Designing a nanobody against a YCII-related domain-containing protein

The target is a YCII-related domain-containing protein from an unclassified Sphingomonas.

Target sequence: MRNYFCKYIPPRPDFMDTLTAEEAGLLMDQRAWQSDLFSRNVIVACGPVLDPTGSYGMAIYSIPESHDIAAITVLDPMVQAKIGHYEHFPLLELTACSGSHAAI

Starting nanobody, numbered sequentially along the chain: QVQLVESGGGLVQAGGSLRLSCAASGSISGILSQGWYRQAPGKQRELVATINAVGIIKYADSVKGRFTISRDNAKNTVYLQMNSLKPEDTAVYYCRHLSFTFREFGMYWGQGTQVTVSS

The two are predicted to dock like this:
Amino acid sequence: MRNYFCKYIPPRPDFMDTLTAEEAGLLMDQRAWQSDLFSRNVIVACGPVLDPTGSYGMAIYSIPESHDIAAITVLDPMVQAKIGHYEHFPLLELTACSGSHAAI
Amino acid sequence: QVQLVESGGGLVQAGGSLRLSCAASGSISGILSQGWYRQAPGKQRELVATINAVGIIKYADSVKGRFTISRDNAKNTVYLQMNSLKPEDTAVYYCRHLSFTFREFGMYWGQGTQVTVSS
């Protein structure tokens, strides 16, 4: 298994402020797609990052070393619609608390 | 489901002030962004002001220095203080919330409140 830090990068820095109805619908589809991957342990953590220079989505993937991370992220509904793109970074190590999921 | 209700609109003379309120009903989790947008007749809806979950605020250039967005998380309410109003500010003002929960993304709009600025 290899872990990847993946960034979904929206098409513009003010994306969330300027969403169209079509883009909002695609974000709903993206969330459903990510939730499915999370339920199958392909995504082990994910969430929006509120960066002042431009917010983005992050996800930690855990996949067999024989698999191509780009072959998975291309299936993102946003990417299928040619809106935004991914950056992928292999993780040297992933350390996480087991059973600790409380967020405030 | 989240429902948004705007209030505080009305008719005001140029140079006057109004305070808009956007009350959210129900339980809101995962608030990503809250904001105000406006639409004048025959125009596209435009951003007026937004505030995100960590308190970063943006304003349209046309309202900078005159309008102030704020929120009261205890009351689930977002405000727009509008000072030095101009006839060009005449529009329907809409409240928008974005939410991101573990399993869902949501975009919610209020039904709008009319602001009319007479010269």

Nothing here is measured: all structures and effects on binding are a model's predictions.

Round 1. What does R96G do? In the starting design, our first reference, R96 in the CDR3 loop hydrogen bonds to the backbone of target M16. Result: the replacement is expected to reduce affinity sharply, and the reference stays. The model can no longer place the nanobody reliably. Glycine has no side chain to make that bond, and its flexibility may also loosen the base of the loop.

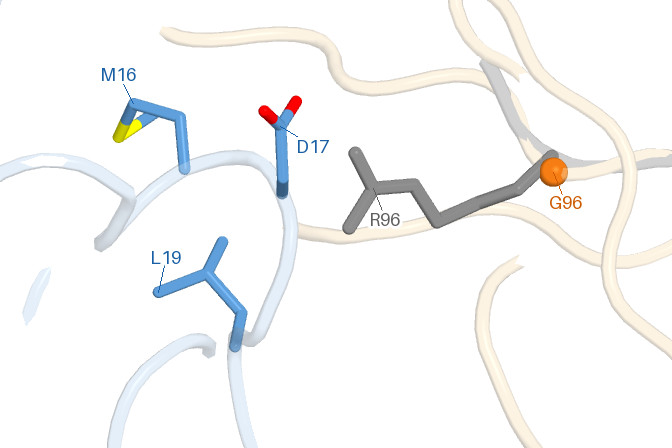
R96G overlaid on the reference pose near target M16, D17 and L19, with the old side chain gray, the new residue orange and the target blue. Throughout, dashed lines are the polar contacts of just the one model drawn; the text goes by what most predictions agree on, which may be fewer bonds.

Round 2. How does S33Q + R103T fare? S33 in CDR1 only grazes target D17, and R103 in CDR3 brushes target R31 and S35. Result: this is expected to be a stronger binder, and it becomes the reference. Q33 hydrogen bonds to D17, while T103 stays peripheral and some packing elsewhere is lost. Glutamine's longer reach is a plausible reason, though either replacement could contribute.

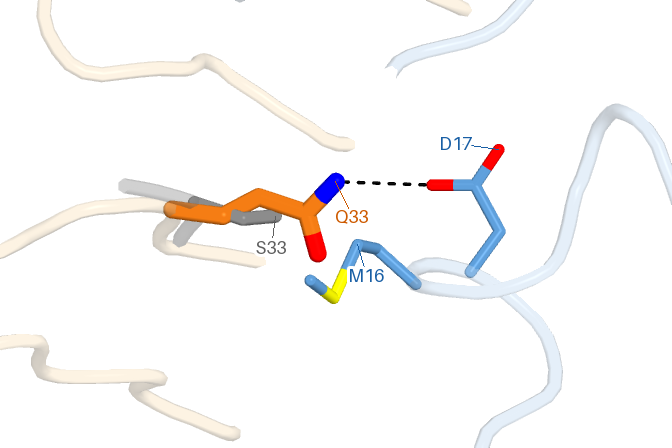
S33Q beside target M16 and D17.

Round 3. What comes of N52D + F100W? N52 in CDR2 hardly meets target L50, while F100 in CDR3 rests against target R31 and P48. Result: the pair is expected to enhance affinity and is carried forward. D52 remains marginal, but W100 keeps the old contacts and adds target strand residues C46 and G47. The larger ring may cover this patch better, although its effect is not isolated.

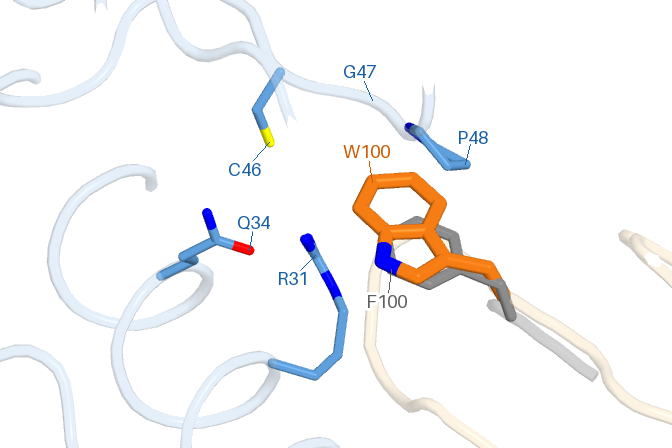
F100W with target R31, Q34, C46, G47 and P48.

Round 4. What happens with F102P? This CDR3 residue lies against target F38, and its backbone hydrogen bonds to target R31 and S35. Result: proline is expected to enhance affinity, so it joins the reference. Of those contacts, only the R31 bond remains, which does not explain the gain. Proline may stiffen the loop in a useful shape.

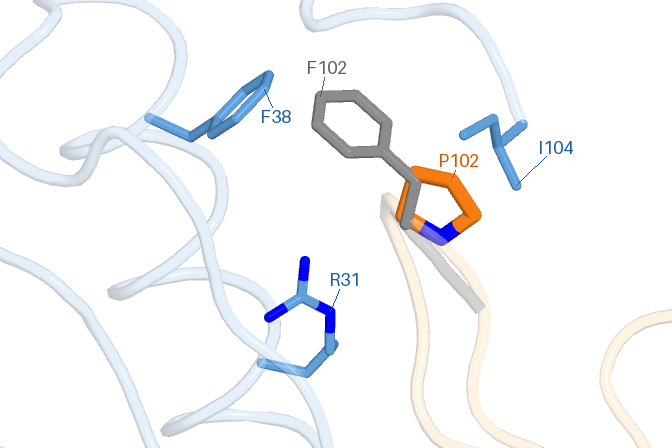
F102P near target R31, F38 and I104.

Round 5. How does F105D affect binding? F105 in CDR3 nestles among target M16, L19, A24, L27, M28 and R31. Result: the variant is expected to be a much weaker binder and is set aside. D105 retains only M28, and binder L98 and W100 also lose some packing. A short, charged side chain is probably a poor match for this largely hydrophobic surface.

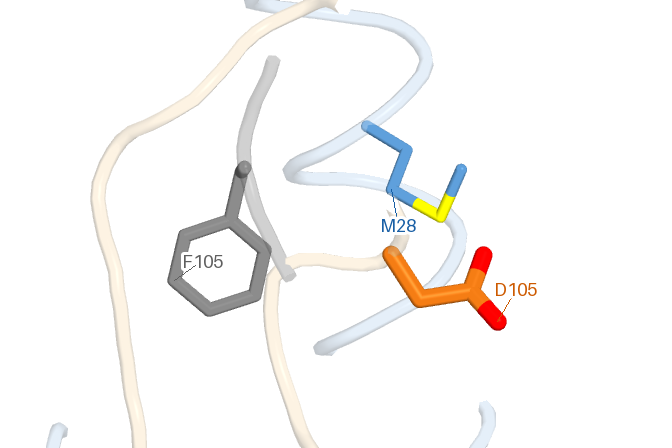
F105D beside target M28, with the reference binder overlaid on the variant's pose.

Round 6. What about T50H + D52T in CDR2? Binder T50 makes only glancing contact with target D17, as binder D52 does with target L50. Result: a stronger binder is expected, and both replacements enter the reference. H50 hydrogen bonds to D17, and binder framework residue Y37 now packs against that same aspartate. T52 stays at the margin. Another polar partner for D17 is the likeliest explanation, but removing the charge at position 52 could also help.

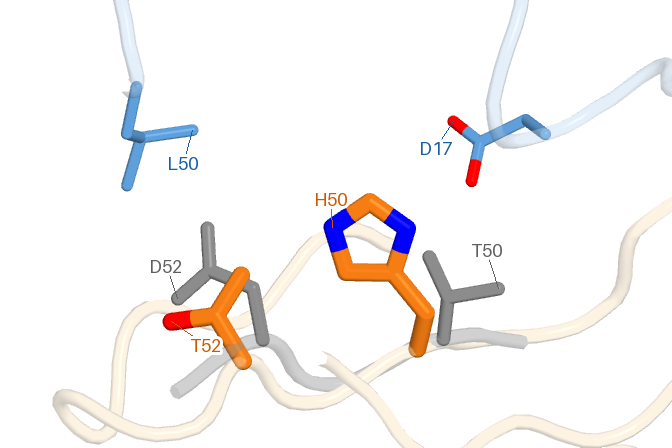
T50H + D52T with target D17 and L50.

Round 7. What is the effect of F105L? In the current reference, the F105 ring contacts target M16, A24, L27, M28 and R31. Result: leucine is expected to reduce affinity greatly, so F105 stays. L105 reaches A24, L27 and M28 but loses M16 and R31, and binder W100 loses target C46 and G47. Being hydrophobic is apparently not enough, and the site seems to need the breadth of the ring.

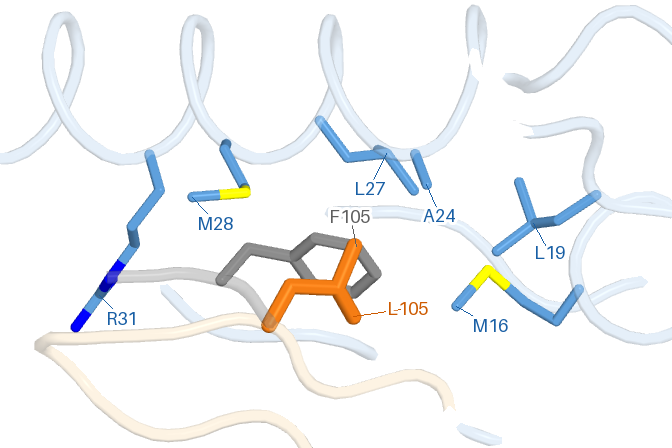
F105L among target M16, L19, A24, L27, M28 and R31.

Round 8. Does T101D change anything? T101 in CDR3 hydrogen bonds to target R31 through its own backbone. Result: the variant is expected to be a weaker binder and is not kept. D101 makes the same bond, so the contacts offer no explanation. Threonine's branched side chain may support the loop's shape better.

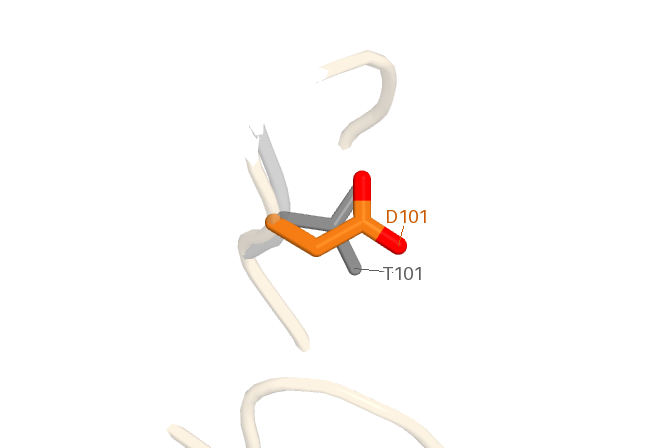
T101D, with no target residue near enough to be drawn.

Round 9. Where does I56S + P102L lead? I56 in CDR2 leans on target L50, and the P102 backbone now bonds to both target R31 and S35. Result: affinity is expected to be essentially unchanged, and the reference stands. S56 nearly loses touch with L50, while L102 keeps both bonds and adds packing against target F38. A loss and a gain may cancel, or neither may matter much.

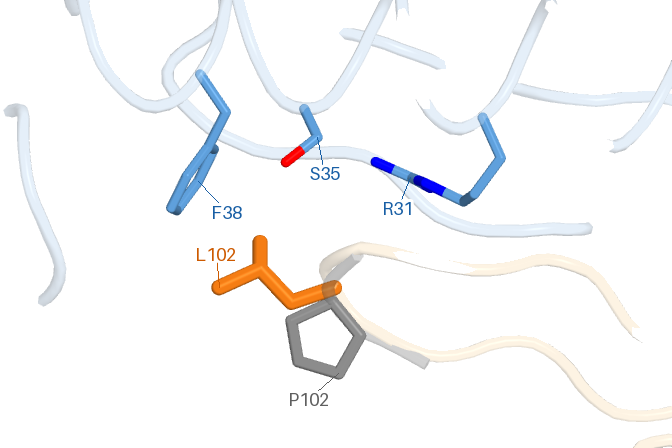
P102L near target R31, S35 and F38.

Round 10. What does H50T + T103E do? Binder H50 hydrogen bonds to target D17, and T103 skims target helix residues R31, A32 and S35. Result: the pair is expected to reduce affinity substantially and is dropped. T50 scarcely reaches D17, binder Y37 no longer packs against it, and E103 gains no firm contact. Weaker engagement of D17 would fit round 6, but the new glutamate may share the blame.

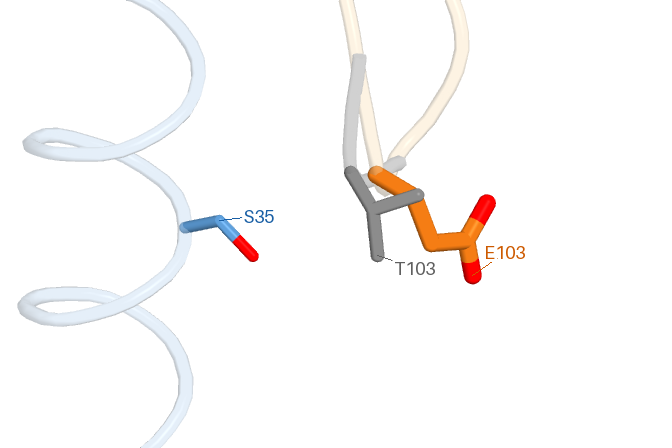
T103E beside target S35.

Round 11. How does Q33S + T103S compare? Binder Q33 hydrogen bonds to target D17, while T103 sits lightly against target R31, A32 and S35. Result: a far weaker binder is expected, so the reference holds. S33 has no lasting contact with the target, and S103 stays peripheral. Serine is probably too short to bond with D17, though a cost from losing T103 cannot be excluded.

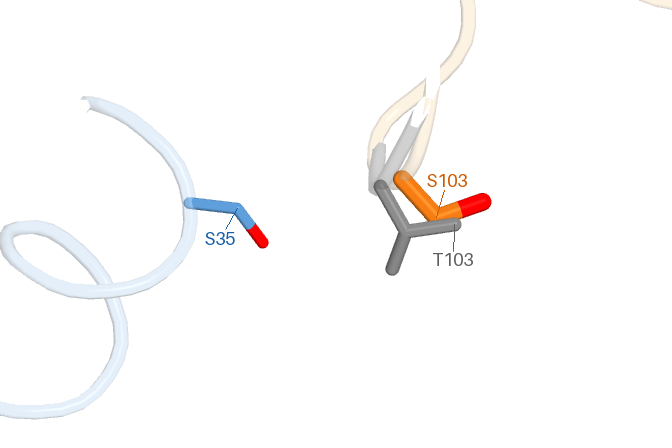
T103S beside target S35.

Round 12. What follows from L98S + F105Q? L98 in CDR3 packs against target M16 and L19, and F105 covers target M16, A24, L27, M28 and R31. Result: these replacements are expected to reduce affinity severely, and neither is kept. No reliable bound arrangement emerges. Making both side chains polar likely removes much of the hydrophobic contact that seats the loop.

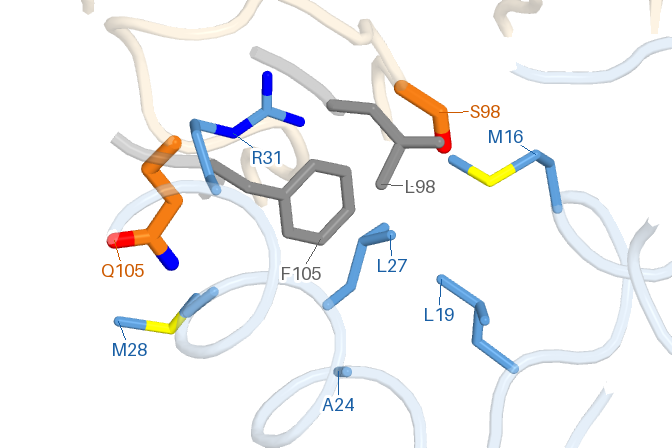
L98S + F105Q with target M16, L19, A24, L27, M28 and R31.

Round 13. And L98F on its own? The reference leucine sits against target M16 and L19. Result: this is expected to be a much weaker binder, and L98 stays. F98 touches the same residues, but binder F105 loses target A24 and binder M107 loses target L19. The bulkier ring may push its neighbors out of place.

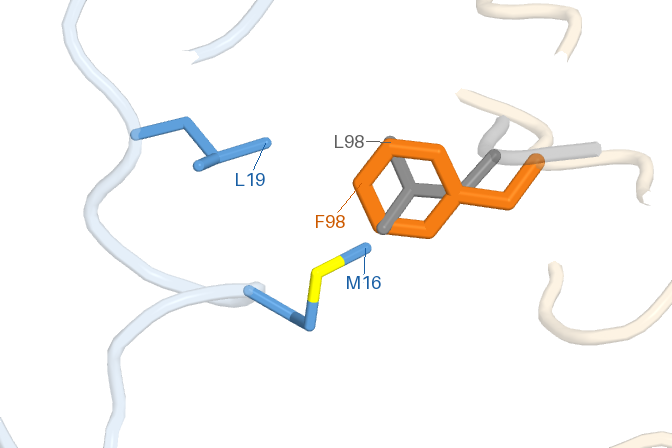
L98F next to target M16 and L19.

Round 14. What does F105W bring? F105 spans target M16, A24, L27, M28 and R31. Result: tryptophan is expected to reduce affinity by a wide margin and is not adopted. W105 keeps those contacts and adds target L19, yet binder Y37, I56 and L98 lose their packing against target D17, L50 and L19, respectively. Fitting the larger ring may shift the rest of the interface. Together with rounds 5 and 7, this suggests a site closely matched to phenylalanine in size and chemistry.

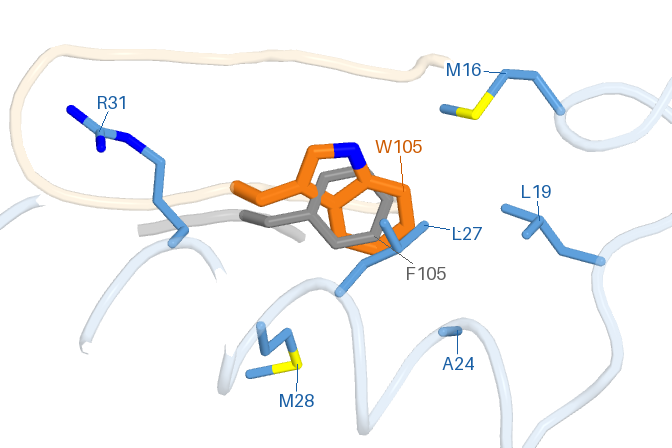
F105W among target M16, L19, A24, L27, M28 and R31.

Round 15. How does P102R + E104R play out in CDR3? The P102 backbone bonds to target R31 and S35, while E104 just brushes R31. Result: the variant is expected to be a far weaker binder, leaving the reference unchanged. R102 makes no stable contact, R104 only grazes target M28, and binder W100 loses target C46, G47 and P48. Added positive charge near R31, the loss of proline's rigidity, or both may displace the loop.

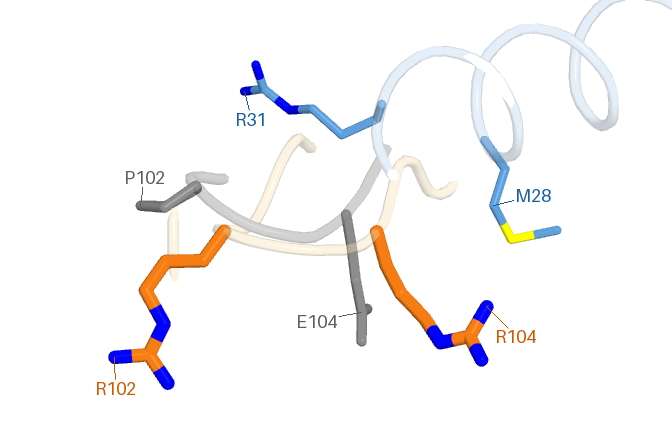
P102R + E104R near target M28 and R31.

Round 16. What happens with K58H + T103D? K58 in CDR2 forms a salt bridge with target D17, and T103 lies at the edge of target R31, A32 and S35. Result: the pair is expected to reduce affinity and is left behind. H58 has no persistent target contact, and D103 remains marginal. The shorter, mostly neutral histidine probably cannot stand in for lysine, although the two effects cannot be separated.

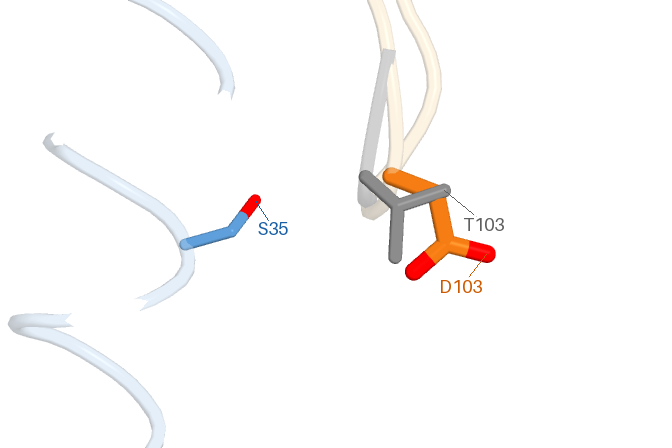
T103D beside target S35.

Round 17. What is the effect of R96M + F105L? Binder R96 bonds to the backbone of target M16, and F105 rests on target M16, A24, L27, M28 and R31. Result: a much weaker binder is expected, and the reference is retained. The model finds no dependable placement for it. F105L was already costly alone, but that variant could still be placed, which suggests that losing arginine's hydrogen bond adds to the disruption.

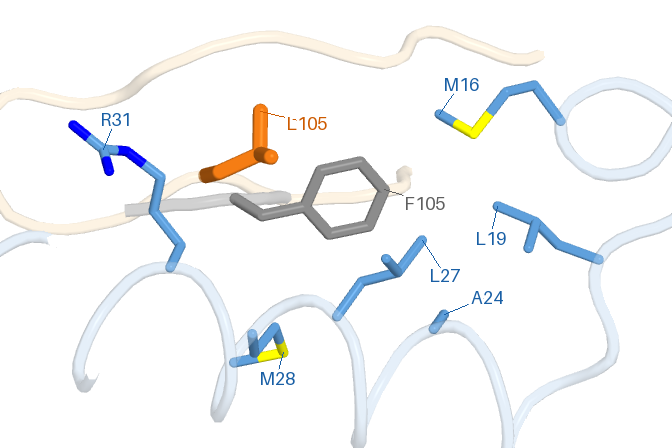
F105L overlaid on the reference pose, with target M16, L19, A24, L27, M28 and R31.

The best design is the reference established in round 6. It differs from the start by S33Q + T50H + N52T + F100W + F102P + R103T, has a confidently modelled interface, and is expected to be a much stronger binder than the starting nanobody.

Final sequence: QVQLVESGGGLVQAGGSLRLSCAASGSISGILQQGWYRQAPGKQRELVAHITAVGIIKYADSVKGRFTISRDNAKNTVYLQMNSLKPEDTAVYYCRHLSWTPTEFGMYWGQGTQVTVSS

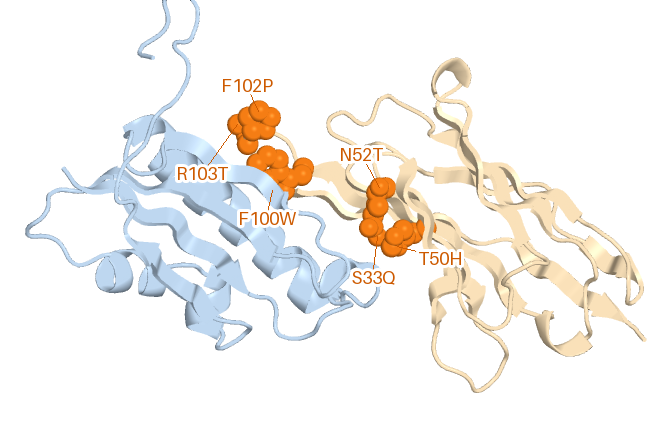
The final complex, with the target pale blue, the binder pale orange and the side chains that differ from the start as orange spheres.

The predictions favor a binder that surrounds target D17 with polar partners long enough to reach it: Q33 and H50 for hydrogen bonds, and K58 for a salt bridge. Binder Y37 and L47 pack against that aspartate, while Y37 and R96 bond to the target backbone at D17 and M16, respectively. The case for Q33, H50 and K58 rests on paired replacements, and each loss also replaced T103, so that threonine is worth keeping too.

They also favor hydrophobic CDR3 side chains of closely matched size. Binder F105 covers the helical surface around target A24, L27 and M28, with binder L98 and M107 alongside. W100, introduced as part of a pair, reaches the target strand from C46 to P48. Binder T101 and P102 engage target R31 through their backbones, so loop shape probably matters there, and leucine at 102 appears tolerable alongside I56S.

The predictions argue against removing R96, stripping partners from target D17, putting aspartate at binder position 101, or placing arginines at 102 and 104 together. They also disfavor a bulkier ring at 98 and every alternative tried at 105, whether polar, smaller or larger. A side chain that touches more of the target can still lower predicted affinity, so its neighbors' contacts deserve as much attention as its own.